# Antibody Fv design against phage tail assembly chaperone G

The target is phage tail assembly chaperone G from Bacillales, possibly a single domain of it: MENSIKITLRIKGENKTFINDFVSARVFKNALSLNKHFSEGRDLGDVTTFEKMVEFICMAFDHKFTVEDVWDGLSAAQIQTEPVRIFNEALSLGGLAVKTPPEEGGNEPGE

The starting Fv, with heavy (HC) and light (LC) chains each numbered sequentially, is: VH: QVQLQESGPGLVKPSETLSLTCTVSGSILNWFNWHWVRQPPGKGLEGLGVITNDGNAYYNSALMSRVTISKDNSKSQVSLKMSSLTAADTAVYYCARSFVLGYLDVWGQGTTVTVSS VL: DIQMTQSPSSLSASLGDRVTISCSASQGINKLLNWYQQKPDGTVKLLIYYASTLKSGVPSRFSGSGSGTDYTLTISSLQPEDIATYYCQQGQIRPATFGGGTKLEIK

Folding the sequences together gives this model.
């Protein structure tokens, strides 16, 4: 969906998908703030870094789930990729996206 | 602090394959994008490609048939392989990091590669 | 791939001068235009990102402006430590592409 973000969390043994189809300017503003925080060589990749992204995810889905739901509902592998995927999508909905070239006639996104 | 260090052979023969490694400390490999950039003697910076946080790679179109970028989370390493080397591939090779907006906020010191018989 | 054209290729100026370096892209890049300084020893560092945002720790004499396809880097009062080669780079479409560089010398 071009105007939405989604995440799937395992809750009580079952996969539940949450969708935000109206990503607000407040979500975008928070994404810009975190972008500045994680840029300019300041991120050390520690648990505090993960905590900031988990808090962002909860806010980006209007607190339909808790930070604990995220910690418990993403696998150890998913926490390595899902926060940044959602973060990128939130920025992209506000017009700040690094793009790939069109795929017609071949693979051109920096091939 | 985030630190990037390139390593690999300094001298390689034409037609061989170059293998370079960027060792990353202080950064979550799967949250950032990792670039290789080179600079031939007396010339400007040339982007070779990027491996994005999700594992996809995007290459300079002039070089894409010869270049592969990969990463290994267990070793905290990003790798460049370039086949069919010629003297024109003599350069300093840098690795660099970006977050979501495509600016390269941390650079390695570079490693010199000479392609010669 | 987006082509970046940078001018001039070299520049000689006096201490205290205002220096302007130009960069243009082959298509619009939405201010995803970045500037780098490469010192003579080969060290590369980010100066400005998103066209006009100064990286923390970069002296305020550096500034950037522009939109669409045309961008500029300005040094308001040239200092001795500014001897370097400057590069623009677009971040709009992967992979990153760079301008040809501007070698800045102090006469």
């Amino acid at each position: 969906m071009e105007n939405s973000i989604k995440i799937t969390l395992r809750i009580k043994g079952e996969n539940k998908t949450f969708i935000n189809d109206f990503v607000s300017a407040r979500v975008f503003k928070n994404a810009l703030s975190l972008n500045k925080h994680f840029s300019e060589g300041r991120d050390l990749g520690d648990v505090t870094t993960f905590e900031k992204m988990v808090e962002f995810i909860c806010m980006a889905f209007d607190h339909k789930f808790t930070v604990e739901d995220v910690w418990d509902g993403l696998s150890a592998a998913q926490i390595q990729t899902e926060p940044v995927r959602i973060f990128n999508e939130a920025l992209s909905l506000g017009g700040l996206a690094v793009k790939t070239p069109p795929e017609e006639g071949g693979n051109e996104p920096g091939e | 602090q985030v630190q990037l260090q390139e390593s690999g052979p300094g001298l390689v023969k034409p037609s061989e394959t170059l293998s370079l490694t960027c060792t990353v400390s202080g950064s979550i490999l799967n949250w950032f994008n990792w670039h290789w950039v080179r600079q031939p003697p007396g010339k400007g910076l040339e982007g070779l490609g990027v491996i994005t946080n999700d594992g996809n790679a995007y290459y300079n179109s002039a070089l894409m048939s010869r270049v592969t970028i990969s990463k290994d989370n267990s070793k905290s390493q990003v790798s460049l392989k370039m086949s069919s080397l010629t003297a024109a591939d003599t350069a300093v090779y840098y690795c660099a990091r970006s977050f979501v907006l495509g600016y390269l906020d941390v650079w390695g010191q570079g490693t010199t590669v000479t392609v010669s018989s | 791939d987006i082509q970046m054209t940078q001018s001039p290729s070299s520049l000689s100026a006096s201490l205290g001068d205002r220096v302007t370096i130009s960069c243009s892209a082959s298509q619009g890049i939405n201010k995803l235009l970045n500037w780098y300084q490469q010192k003579p020893d080969g060290t590369v560092k980010l100066l400005i990102y998103y066209a006009s945002t100064l990286k923390s720790g970069v002296p305020s004499r550096f500034s950037g402006s522009g939109s669409g396809t045309d961008y500029t880097l300005t040094i308001s009062s040239l200092q001795p430590e500014d001897i370097a080669t400057y590069y623009c780079q677009q971040g709009q479409i992967r992979p990153a592409t760079f301008g040809g560089g501007t070698k800045l010398e102090i006469k």

Every structure here, and every gain, loss or neutral effect, is computed rather than measured.

## 1. HC Gly26 to aspartate

With aspartate introduced in place of HC Gly26, predicted affinity holds about steady. The glycine, in CDR-H1, only grazes target residues Asp43 to Gly45. Aspartate packs against Asp43 but brings like charges together, and the two effects may cancel. The starting Fv remains the working design.

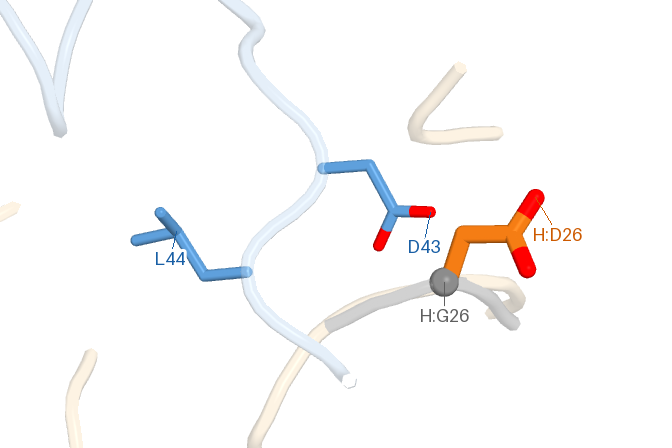
Aspartate in place of HC Gly26 near target Asp43 and Leu44, with the old side chain gray, the new one orange and target residues blue. Dashes in these pictures mark polar contacts in a single prediction; the text follows the consensus of the predictions, so the two can differ.

## 2. LC Tyr49 to phenylalanine

What phenylalanine in place of LC Tyr49 produces is weaker predicted binding. This framework tyrosine packs against target Glu40 and hydrogen-bonds to it. The mutant cannot be placed reliably on the target, but since it lacks only the hydroxyl, that bond probably matters. Tyrosine stays.

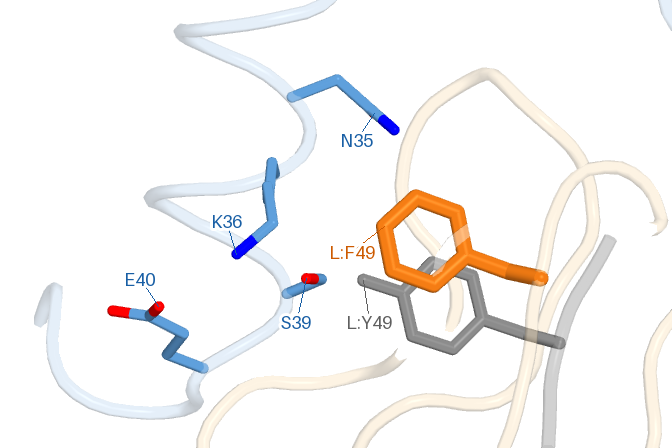
Phenylalanine in place of LC Tyr49, with target Asn35, Lys36, Ser39 and Glu40.

## 3. HC Phe99 to serine

Serine in place of HC Phe99 is predicted to be a strongly affinity-reducing change. The CDR-H3 ring lies against Asn35, Phe38 and Phe87 on the target's helices. The mutant has no dependable modelled pose, though a small polar side chain would presumably leave this aromatic patch unfilled. The edit is dropped.

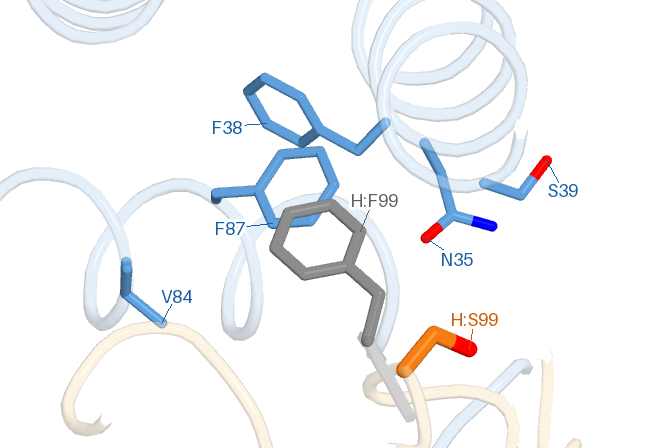
Serine in place of HC Phe99, with target Asn35, Phe38 and Phe87.

## 4. LC Gln92 to lysine

Judged against the working design, lysine in place of LC Gln92 confers essentially no change in computed binding. Either residue at this CDR-L3 position makes a backbone-to-backbone hydrogen bond with target Lys99, which likely explains why the side chain makes so little difference. Glutamine is retained.

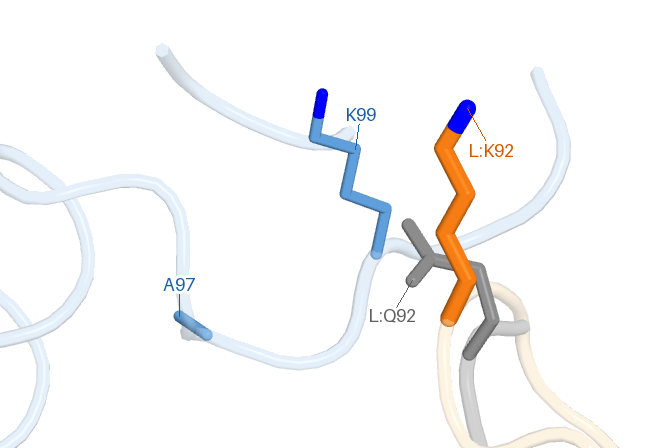
Lysine in place of LC Gln92, with target Ala97 and Lys99.

## 5. LC Ile93 to aspartate

With aspartate in place of LC Ile93, modelled affinity falls. The isoleucine, also in CDR-L3, rests on Pro101 in a target loop. The mutant's contacts are too uncertain to read, but a carboxylate is plausibly a poor partner for the nonpolar proline ring. Isoleucine stays.

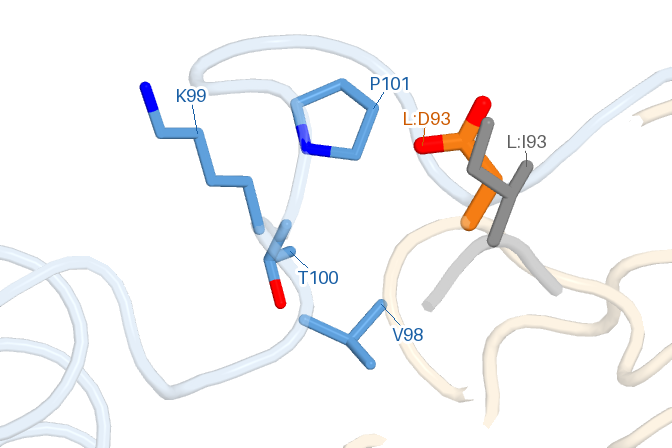
Aspartate in place of LC Ile93, with target Val98 through Pro101.

## 6. LC Tyr49 to lysine

Lysine in place of LC Tyr49 produces weaker predicted binding. Although lysine could in principle pair with target Glu40, no trustworthy pose emerges. Together with the phenylalanine mutant, this suggests that Glu40 is best served by a ring and a hydroxyl together. The edit is set aside.

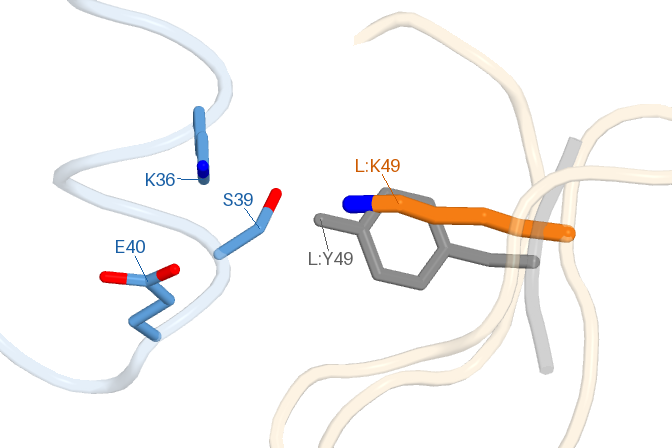
Lysine in place of LC Tyr49, with target Lys36, Ser39 and Glu40.

## 7. HC Tyr58 to tryptophan

Tryptophan in place of HC Tyr58 is, by prediction, a roughly affinity-neutral change. The CDR-H2 tyrosine packs on target Thr100, while the larger ring also reaches Pro101, Gly106, Asn107 and Glu108. This glycine-rich, acidic tail may be too mobile to reward the extra coverage. Tyrosine is kept.

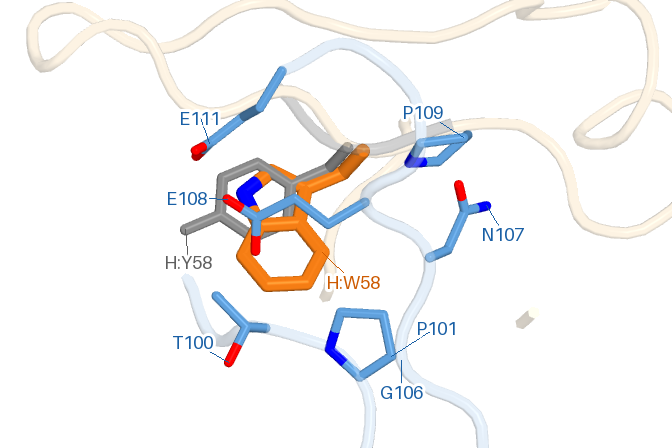
Tryptophan in place of HC Tyr58, with target Thr100, Pro101 and Gly106 through Glu108.

## 8. HC Tyr103 to glutamine

Against the working design, glutamine in place of HC Tyr103 confers improved predicted binding. Both residues at this CDR-H3 position pack on target Ser39 and hydrogen-bond to it, so the contacts do not explain the gain. A slimmer, flexible amide may simply fit this polar helix face more easily. The mutant becomes the working design.

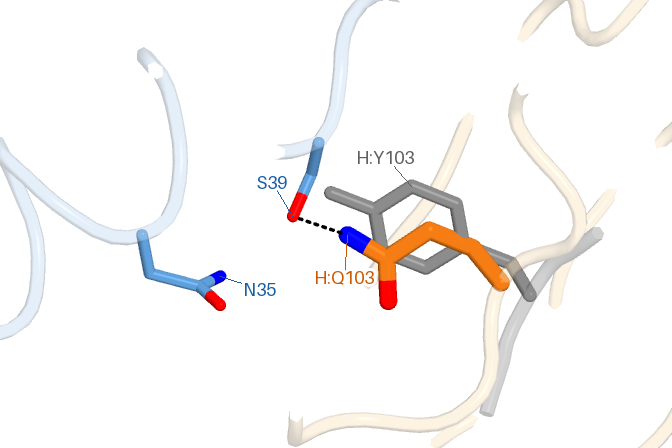
Glutamine in place of HC Tyr103, with target Asn35 and Ser39.

## 9. HC Tyr58 to phenylalanine

With phenylalanine in place of HC Tyr58, computed affinity barely moves. In the working design the tyrosine now touches target Thr100, Pro101 and Gly106, and phenylalanine keeps the threonine and proline contacts. Neither the hydroxyl nor the size of the ring seems important here. Tyrosine remains.

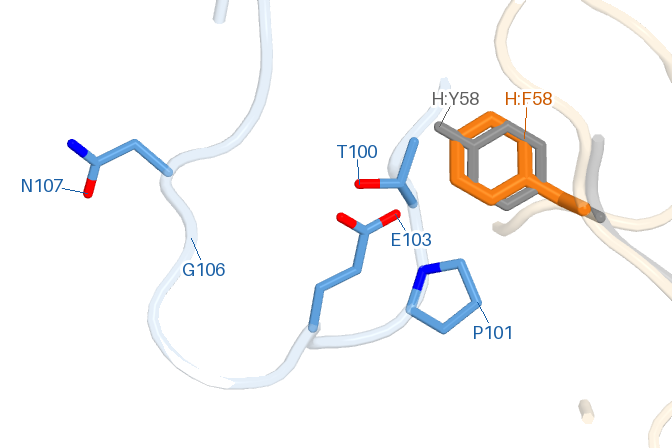
Phenylalanine in place of HC Tyr58, with target Thr100, Pro101 and Gly106.

## 10. HC Asp105 to glycine

What glycine in place of HC Asp105 produces is tighter predicted binding. The CDR-H3 aspartate packs on target Ser39 and hydrogen-bonds to the backbone of Glu40 and Gly41, whereas glycine only brushes Ser39 and Glu40. Elsewhere, the LC Leu54 backbone gains a hydrogen bond to target Lys36, and HC Phe32 loses contact with target Asp43.

Removing the side chain may let the Fv settle better against the end of this helix, and it also takes a negative charge away from Glu40. The edit is carried forward.

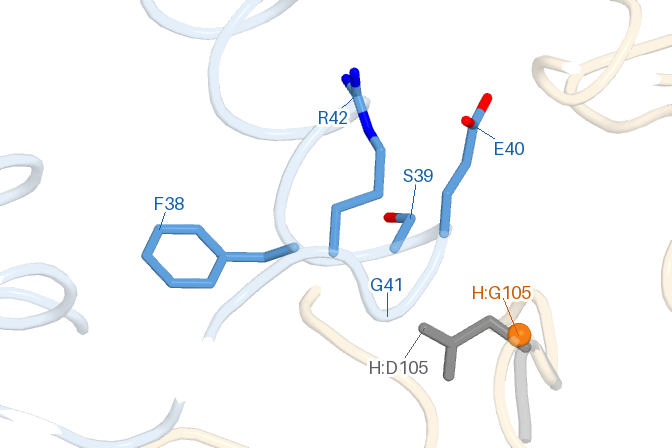
Glycine in place of HC Asp105, with target Phe38 through Arg42.

## 11. LC Thr53 to tryptophan

Tryptophan in place of LC Thr53 is expected to be about affinity-neutral. The CDR-L2 threonine scarcely reaches target Lys36. Tryptophan finds a nonpolar partner in target Leu32, but the bond from the LC Leu54 backbone to Lys36 disappears, perhaps offsetting it. Threonine stays.

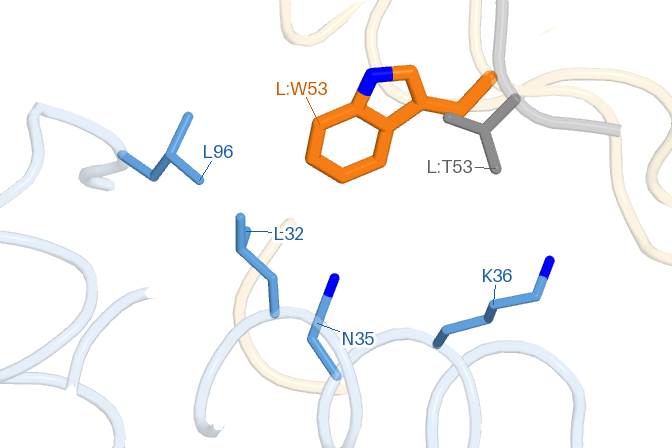
Tryptophan in place of LC Thr53, with target Leu32 and Lys36.

## 12. HC Trp31 to tyrosine

Relative to the working design, tyrosine in place of HC Trp31 confers improved modelled binding. The CDR-H1 tryptophan sits in a largely hydrophobic helical pocket formed by target Phe38, Thr49, Phe50, Met53, Pro83 and Val84, and hydrogen-bonds to the backbone of Ile79 and Gln80. Tyrosine keeps the Ile79 bond and all the packing except that on Phe38, and it now packs on Gln80 instead of bonding to it.

HC Ile28 also gains contact with target Asp46, and HC Phe99 with target Met53, while LC Leu54 loses its bond to target Lys36. The smaller ring may allow its neighbours to draw closer. Tyrosine joins the working design.

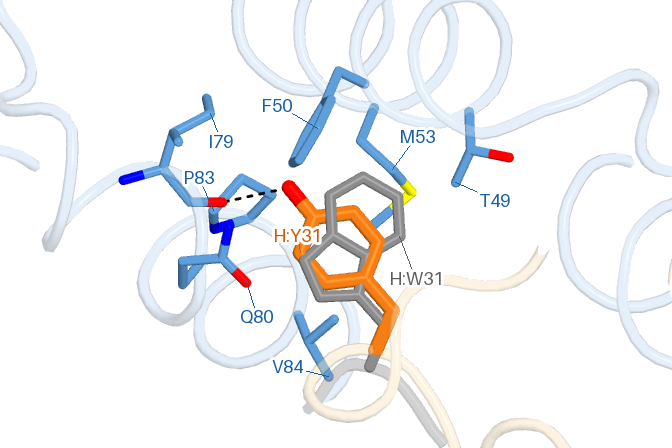
Tyrosine in place of HC Trp31, with target Thr49, Phe50, Met53, Ile79, Gln80, Pro83 and Val84.

## 13. HC Gly26 to aspartate, in the updated design

With aspartate introduced in place of HC Gly26, predicted affinity again holds about level. Glycine lies just within reach of target Asp43 and Asp46, and aspartate merely skims these and Gly45. The position appears too peripheral for the charge to count for much. Glycine is retained.

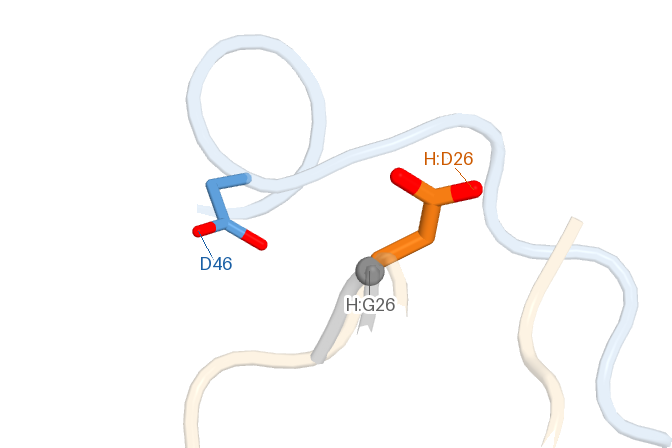
Aspartate in place of HC Gly26, with target Asp46.

## 14. LC Arg94 to leucine

Leucine in place of LC Arg94 leaves computed binding essentially unaltered. Both residues at this CDR-L3 position pack on target Val98 and pair backbone to backbone with Lys99, so arginine's charge seems dispensable. HC Phe99 loses its contact with target Met53, at no evident net cost. Arginine stays.

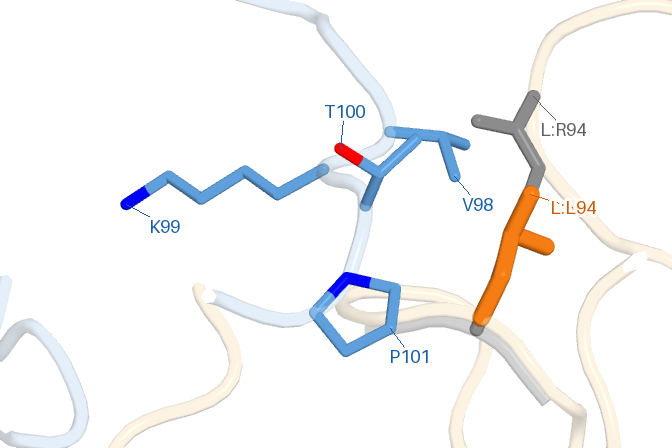
Leucine in place of LC Arg94, with target Val98 and Lys99.

## 15. HC Gly105 to histidine

Histidine in place of HC Gly105 is predicted to be a sharply affinity-reducing change. Where glycine hardly meets the target, histidine packs on Ser39 and hydrogen-bonds to the backbone of Phe38 and Ser39. However, HC Arg97 loses its own bond to the Phe38 backbone, HC Phe99 parts from target Met53, and LC Tyr49 loses a bond to target Lys36.

Aspartate and histidine both make hydrogen bonds here, yet both fare worse than glycine, which suggests that a side chain at this spot crowds out more useful contacts. Glycine is kept.

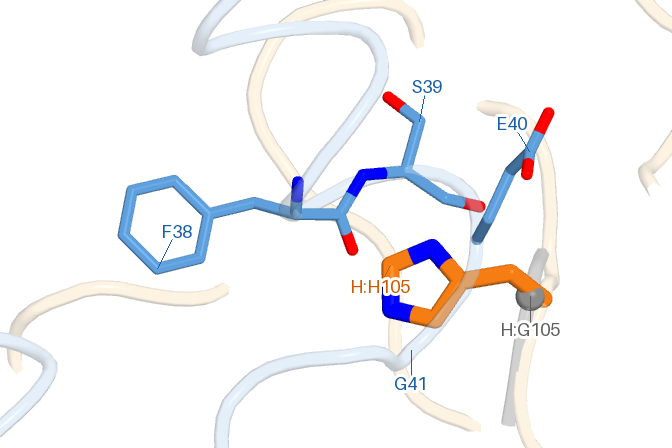
Histidine in place of HC Gly105, with target Phe38 through Gly41.

## 16. HC Gly102 to asparagine

Judged against the working design, asparagine in place of HC Gly102 confers improved predicted binding. The CDR-H3 glycine is only in glancing contact with target Val98, and asparagine packs against it. New hydrogen bonds also link HC Gln103 to target Asn35 and LC Gln92 to the backbone of target Ala97. Filling the gap may steady both CDR-H3 and the target loop. The edit is adopted.

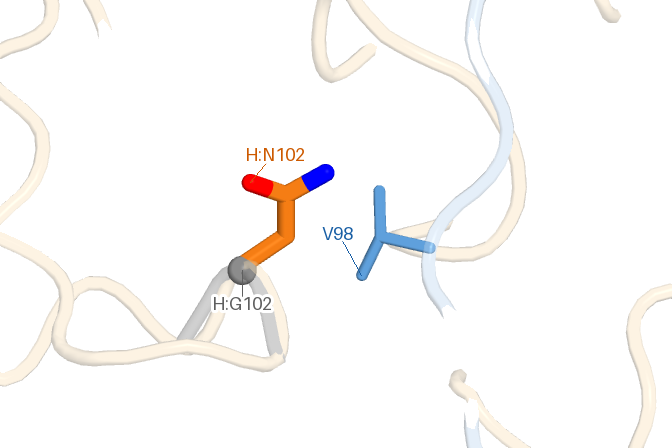
Asparagine in place of HC Gly102, with target Val98.

## The resulting design

The best design overall carries HC Tyr31, Asn102, Gln103 and Gly105, with the LC unchanged. Its interface is modelled with confidence, and it is predicted to bind far better than the starting Fv.

Its sequence is: VH: QVQLQESGPGLVKPSETLSLTCTVSGSILNYFNWHWVRQPPGKGLEGLGVITNDGNAYYNSALMSRVTISKDNSKSQVSLKMSSLTAADTAVYYCARSFVLNQLGVWGQGTTVTVSS VL: DIQMTQSPSSLSASLGDRVTISCSASQGINKLLNWYQQKPDGTVKLLIYYASTLKSGVPSRFSGSGSGTDYTLTISSLQPEDIATYYCQQGQIRPATFGGGTKLEIK

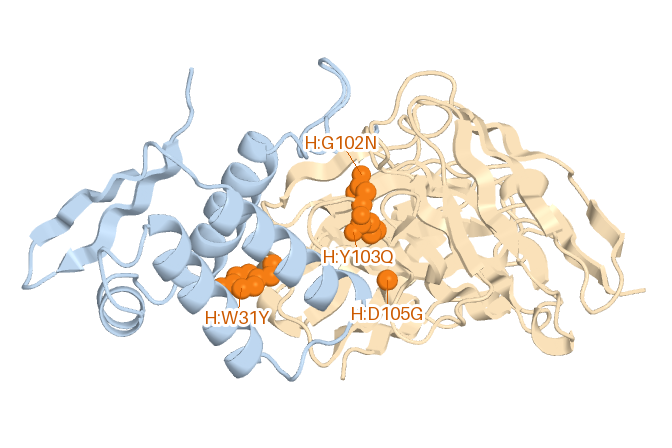
The whole final complex, with the target pale blue, the binder pale orange and the side chains that differ from the start as orange spheres.

## What this target wants from a binder

On the target's hydrophobic helical surface, the predictions favor aromatic side chains. Tyrosine does better than tryptophan at HC 31, against Phe50, Met53, Pro83 and Val84, and phenylalanine far better than serine at HC 99, against Phe38 and Phe87. HC Ile28, Val100 and Leu101 extend this packing, though their contributions are untested.

Along the target's polar stretch from Asn35 to Glu40, the predictions favor glutamine at HC 103 and tyrosine at LC 49, where both phenylalanine and lysine lose ground. They favor glycine at HC 105, beside the spot where HC Arg97 bonds to the target's Phe38 backbone and forms a salt bridge with Asp43. Aspartate and especially histidine are best avoided there, despite the hydrogen bonds they offer.

At the target loop from Leu96 to Pro101, the predictions favor asparagine over glycine at HC 102 and nonpolar isoleucine over aspartate at LC 93. LC 92 and 94 hold target Lys99 through their backbones and tolerate the replacements tried. Extra bulk at HC 58 or LC 53, or a negative charge at HC 26, brings no predicted gain.